A nanobody against a plasmid stabilization protein

The surface covered by the nanobody ran along the first strand of the target, a plasmid stabilization protein from the Nitrospinae/Tectomicrobia group. It took in neighbouring strands, parts of the helices and the C-terminal tail. All structures and outcomes here were computed, and no affinity was measured.

Target sequence: MIPVIFHQDAEAELKEAIAYYERQRAGLGISFQTEVEEAVQLIQQNPRRFPRHHEFGLRGYQTKRFPYTIFYLELDEAAWIVAVAHQRRRPGYWAHRISM

Starting nanobody: EVQLQASGGGLVQAGGSLRLSCAASGRTSNIKIMAWFRQAPGKEREFVTAIYLPDGLASYTDSVKGRFTISRDNAKNTVYLEMNSLKPEDTAVYYCATFRLTYGIVSLRPDSFDYWGQGTQVTVSS

Co-folded model of the target and the binder:
Amino acid sequence: MIPVIFHQDAEAELKEAIAYYERQRAGLGISFQTEVEEAVQLIQQNPRRFPRHHEFGLRGYQTKRFPYTIFYLELDEAAWIVAVAHQRRRPGYWAHRISM
Amino acid sequence: EVQLQASGGGLVQAGGSLRLSCAASGRTSNIKIMAWFRQAPGKEREFVTAIYLPDGLASYTDSVKGRFTISRDNAKNTVYLEMNSLKPEDTAVYYCATFRLTYGIVSLRPDSFDYWGQGTQVTVSS
């Protein structure tokens, strides 16, 4: 398993989404958190598991029950979570968080 | 242990530039992330930028995008922060920081960082 690093803004997005869903219905935020945690575990096991997004070059996992995509980079012996992005937000709004 | 030596702060006019350095020494195994934080008077220490040393991949907080550039020289165990188009709100004590990357999930919050350099003051006058 490799380490996973959350960009500070990606962590904030995750916490905000959990809080939002918990306000909609008790337990819903926990369901969202659980799906994200399971996806992160899959990334830790194989950082190349999920496909690259053509426009931005990062890999993305689309949540099954929620309208979010987890964007990350596979690095040499690590994975970097760049965004926990609501699918209705402007594509690539998080691109400035990384530099090539 | 790891020791970090930060330098390069100073007084500069708005629109000016500065270059900070952070040199790491000691036991640098599994040191793969170097970050800069800053703390303005009366505020909490906040994330500015970080670099993943093996790949050179960098990330930035929104307020410094396009103005600040982090880079590394792995042969010298040193990272640099080039600060351009400085604004009065960039005035702060700047700290470099690191931790030993192990297995698990890590955030880039101050409490995740075990080793800190001495701060270097950056003052931007209007």

Residues are numbered sequentially along each chain, not by an antibody convention. Each round was compared with the incumbent, the best design up to that point.

Round 1 put isoleucine in place of Ala50 in CDR2, and the predicted effect was negative. Alanine had only grazed target Trp80, whereas isoleucine rested against it. However, binder Tyr52 lost its contacts with target Ala78 and Trp80, and binder Leu57 left target Leu75. The larger side chain may have displaced useful neighbours.

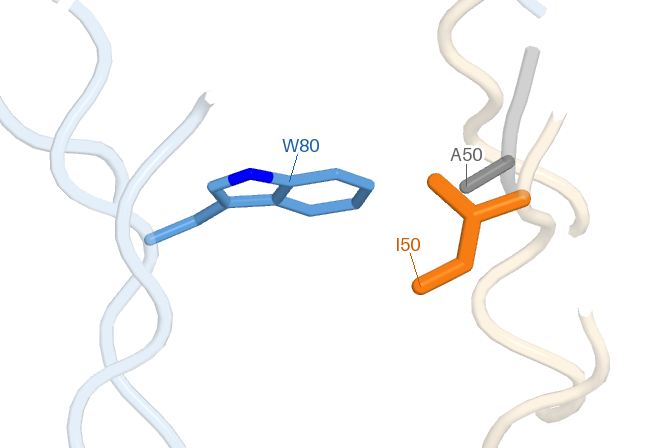
Isoleucine in place of Ala50 near target Trp80, with the old side chain gray, the new one orange and target residues blue. Each close-up shows one of several predicted models, with close polar atoms joined by dashes; some don't hold up in repeat predictions, and the text doesn't count them.

Round 2 combined isoleucine in place of Asp55 in CDR2 with asparagine in place of Leu108 in CDR3. The predicted effect was strongly negative. Asp55 had lain against target Leu75, and Leu108 against target Ile5 and Trp80, but the variant could not be placed reliably. Asparagine is a poor match for such a nonpolar patch, although either replacement could have been responsible.

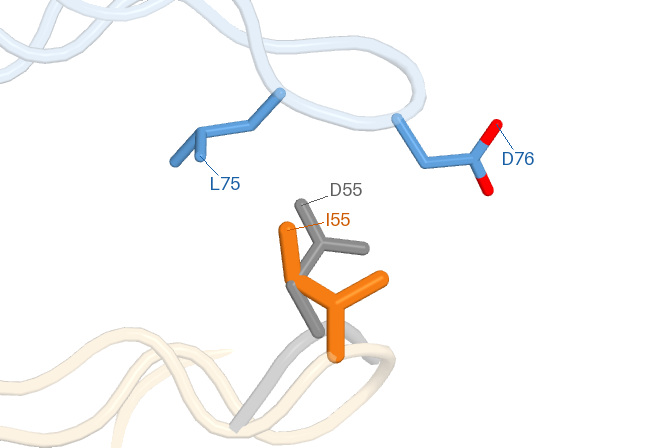
Isoleucine in place of Asp55 near target Leu75 and Asp76, with the variant laid onto the earlier design's pose.

In round 3, tyrosine in place of Asp55 also had a strongly negative predicted effect. No dependable binding arrangement emerged, leaving nothing to compare with the old contact with target Leu75. This position may need a small polar residue to shape the CDR2 turn.

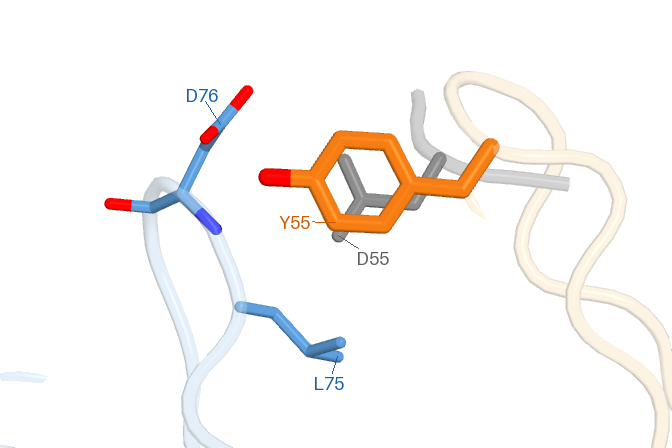
Tyrosine in place of Asp55 near target Leu75 and Asp76.

Round 4 altered CDR3 with asparagine in place of Leu101 and glycine in place of Arg109, for a negative predicted effect. Leucine had covered target Pro3 and Ile5, and arginine had sat near the like-charged target Lys15. Neither new residue kept a consistent contact. Lost nonpolar burial may have outweighed any relief of repulsion, but the replacements were not tested separately.

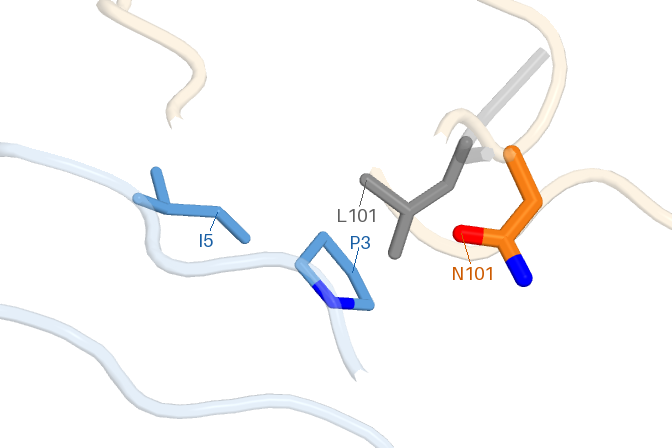
Asparagine in place of Leu101 near target Pro3 and Ile5.

Round 5 introduced glycine in place of Tyr103 in CDR3. The predicted effect was positive, and the variant became the incumbent. Tyrosine had leaned on target Met1, while glycine merely brushed target Pro3. Binder Arg109 also gained contact with target Glu11. The loop may have settled differently, though these contacts did not clearly explain the gain.

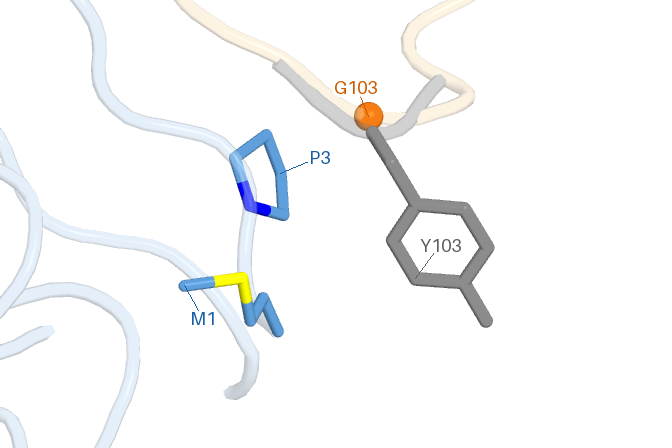
Glycine in place of Tyr103 near target Met1 and Pro3.

With serine in place of Tyr52 in CDR2, round 6 gave a strongly negative predicted effect. Tyrosine had spanned target Leu75, Asp76, Ala78 and Trp80 and hydrogen-bonded to the Asp76 backbone. Serine hardly reached Leu75, and binder Leu108 lost contact with target Trp80. The aromatic ring appeared to fill a central space that a short hydroxyl side chain could not.

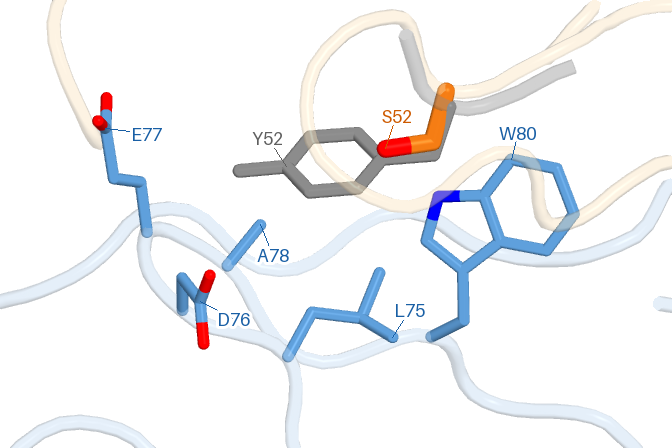
Serine in place of Tyr52 near target Leu75, Asp76, Glu77, Ala78 and Trp80.

Round 7 tested valine in place of Ile105 in CDR3, and the predicted effect was neutral, so the incumbent stayed. Isoleucine had touched target Phe6 and Val40; valine kept Phe6 and exchanged Val40 for Val4. Either branched hydrophobic residue seemed adequate here.

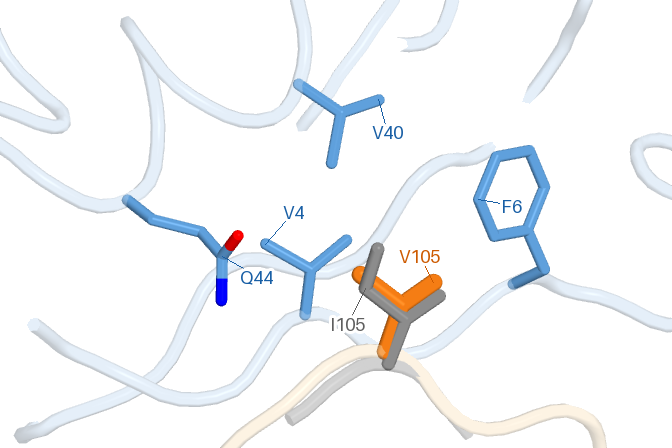
Valine in place of Ile105 near target Val4, Phe6, Val40 and Gln44.

In round 8, serine in place of Ala58 in CDR2 had a neutral predicted effect and was not retained. The main-chain hydrogen bond with target Ser99 persisted, and the new hydroxyl added a bond to that residue's backbone. Such a bond may do little more than replace one with water.

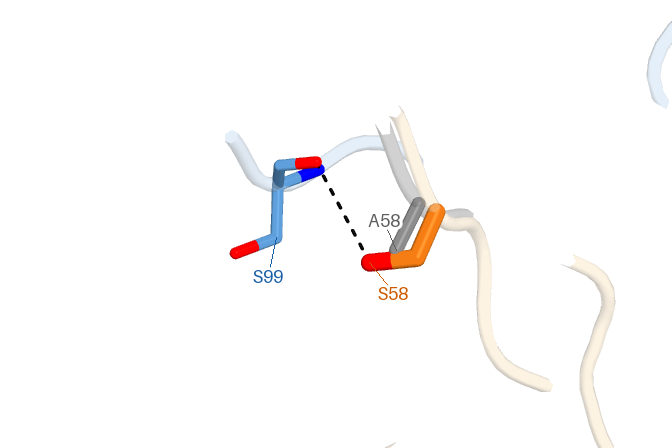
Serine in place of Ala58 beside target Ser99.

For methionine in place of Val106 in CDR3, tried in round 9, the predicted effect was negative. Both residues paired through the main chain with target Val4 and Phe6, so the local contacts did not account for the loss. Valine's branched side chain favors an extended conformation and may have supported this strand pairing better.

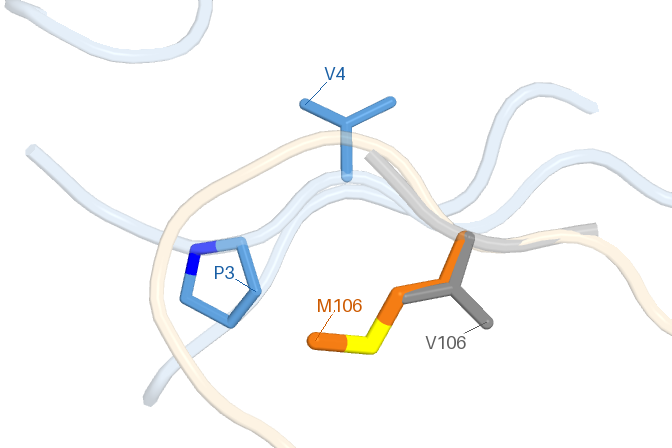
Methionine in place of Val106 near target Pro3 and Val4.

Round 10 put tryptophan in place of Leu108 in CDR3, with a strongly negative predicted effect. Leucine had nestled against target Ile5 and Trp80 and formed a main-chain hydrogen bond with target Phe6. The variant's position on the target was uncertain. Together with round 2, this suggested a snug site suited to a medium-sized hydrophobic residue.

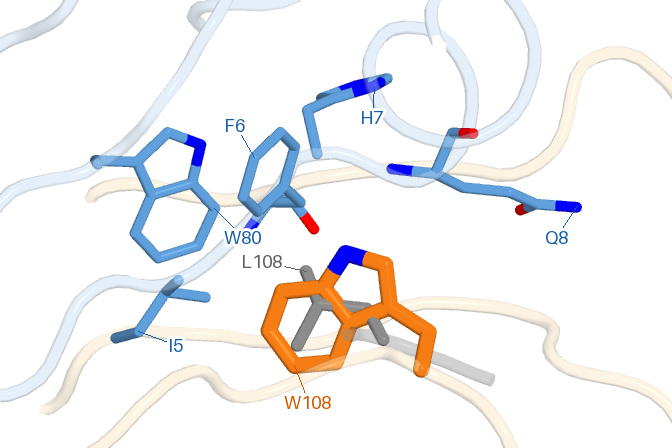
Tryptophan in place of Leu108 near target Ile5, Phe6, His7, Gln8 and Trp80.

Round 11 paired serine in place of Ala58 with phenylalanine in place of Ser107 in CDR3. The predicted effect was positive, and both replacements were carried forward. Position 58 kept its main-chain bond with target Ser99. At position 107, a hydrogen bond to target Glu11 gave way to ring contacts with target Phe6 and Glu11. Because Ser58 alone had been neutral, the added nonpolar burial by phenylalanine was the likelier cause.

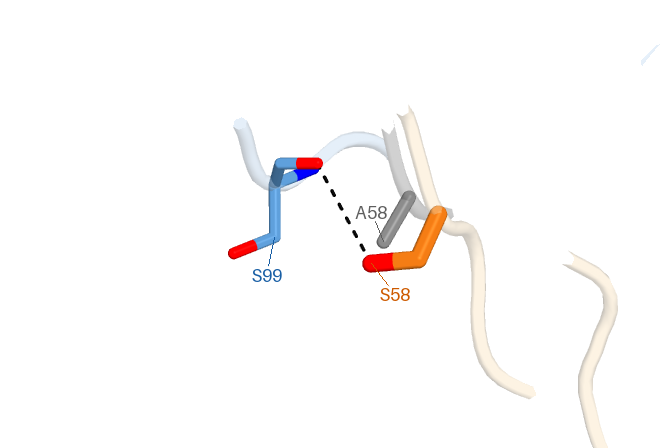
Serine in place of Ala58 next to target Ser99.

Leucine in place of Ile33 in CDR1 had a positive predicted effect in round 12 and entered the incumbent. Isoleucine had contacted target Ile5, and leucine reached target Trp80 as well. Binder Tyr52 gained contact with Ile5 as binder Leu101 lost it. Moving the side-chain branch outward apparently improved the fit without adding bulk.

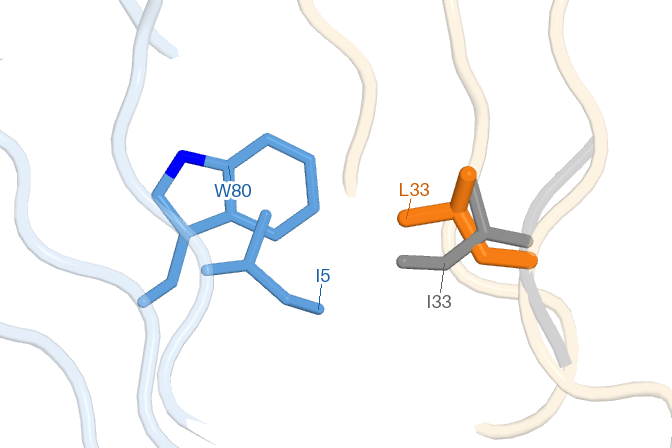
Leucine in place of Ile33 near target Ile5 and Trp80.

Round 13 introduced threonine in place of Leu57 in CDR2, and the predicted effect was negative. Leucine had bridged target Leu73, Leu75, Trp80, Ile98 and Met100, of which threonine kept only Trp80. Binder Tyr52 also lost contact with target Ile5 and Asp76. Threonine was probably too short and polar for this hydrophobic cluster.

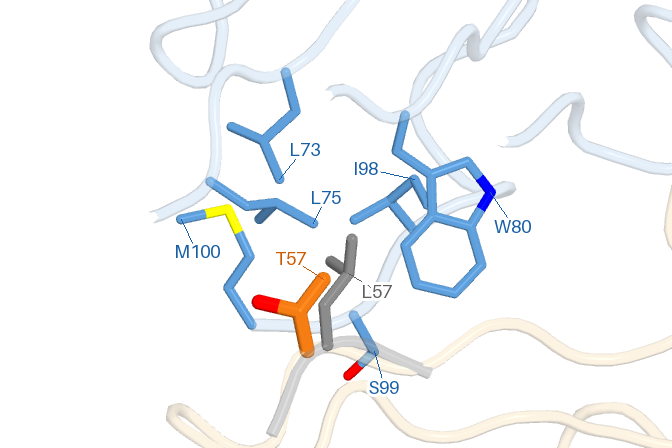
Threonine in place of Leu57 near target Leu73, Leu75, Trp80, Ile98, Ser99 and Met100.

The predicted effect of phenylalanine in place of Gly103, in round 14, was neutral, and glycine remained. Glycine had skimmed the target's N-terminus, whereas phenylalanine lay against target Met1 and made a backbone hydrogen bond to target Gln44. An aromatic ring was thus tolerated in this background, so size alone seemed an inadequate explanation for round 5.

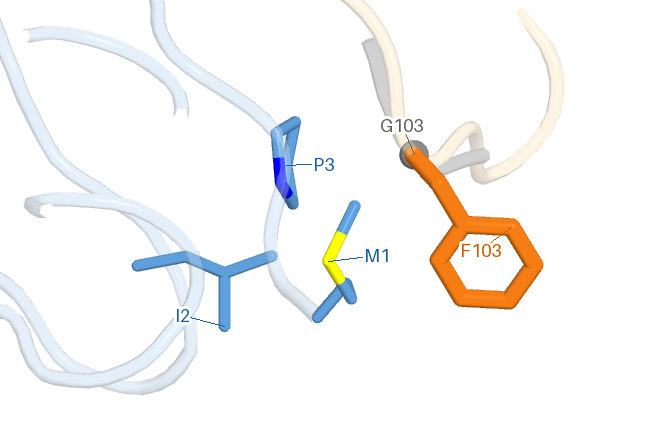
Phenylalanine in place of Gly103 near target Met1, Ile2 and Pro3.

Round 15 combined proline in place of Ser59 in CDR2 with serine in place of Gly104 in CDR3, giving a negative predicted effect. Proline turned a glancing contact with target Trp80 into a closer one, and position 104 kept its main-chain bond with target Val4. Binder Lys65 lost its hydrogen bond to the backbone of target His96. Both replacements restrict backbone freedom, and either might have strained the fit.

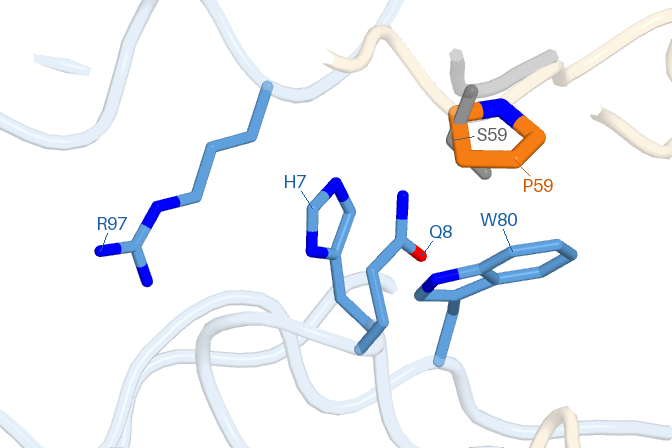
Proline in place of Ser59 near target His7, Gln8, Trp80 and Arg97.

In round 16, valine in place of Phe99 in CDR3 had a positive predicted effect and was adopted. Neither residue made lasting contact with the target. Elsewhere, binder Gly103 gained a backbone hydrogen bond to target Gln44, and binder Asp55 moved against target Asp76 despite their like charges. The benefit was presumably indirect, perhaps through loop shape.

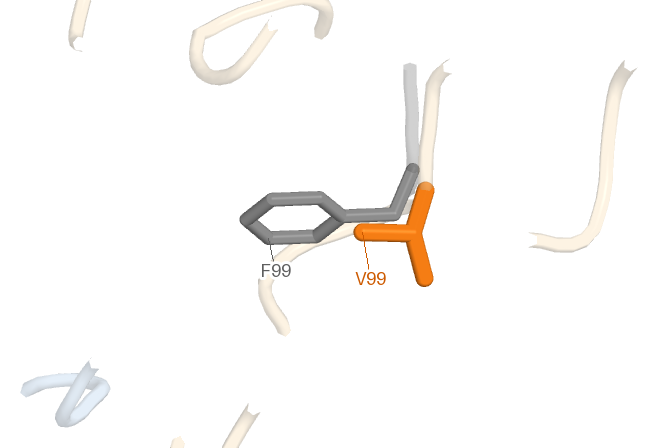
Valine in place of Phe99, with no target residue close enough to be drawn.

The best design overall carried Leu33, Ser58, Val99, Gly103 and Phe107. Its modelled interface was confident, and its predicted binding was far better than that of the starting nanobody.

Final nanobody: EVQLQASGGGLVQAGGSLRLSCAASGRTSNIKLMAWFRQAPGKEREFVTAIYLPDGLSSYTDSVKGRFTISRDNAKNTVYLEMNSLKPEDTAVYYCATVRLTGGIVFLRPDSFDYWGQGTQVTVSS

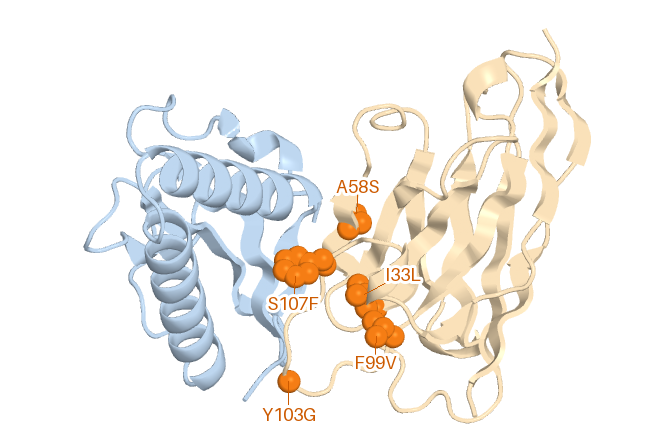
The whole final complex, with the target pale blue, the binder pale orange and side chains that differ from the start shown as orange spheres.

The predictions favored a binder that paired its CDR3 backbone, through Gly104 and Val106, with target Val4 and Phe6, and covered the hydrophobic face around target Ile5, Leu75 and Trp80. That face was best served by an aromatic residue at binder position 52 and leucines at 33, 57 and 108. Target Phe6 suited isoleucine or valine at binder position 105 and, apparently, phenylalanine at 107. At the rim, binder Lys32 and Arg109 formed salt bridges with target Glu77 and Glu11, respectively, and the predictions supported keeping binder Asp55 and choosing valine at 99. They disfavored extra bulk at binder positions 50, 55 and 108, methionine at 106, and short polar side chains at 52 and 57, even where a replacement offered a new contact nearby.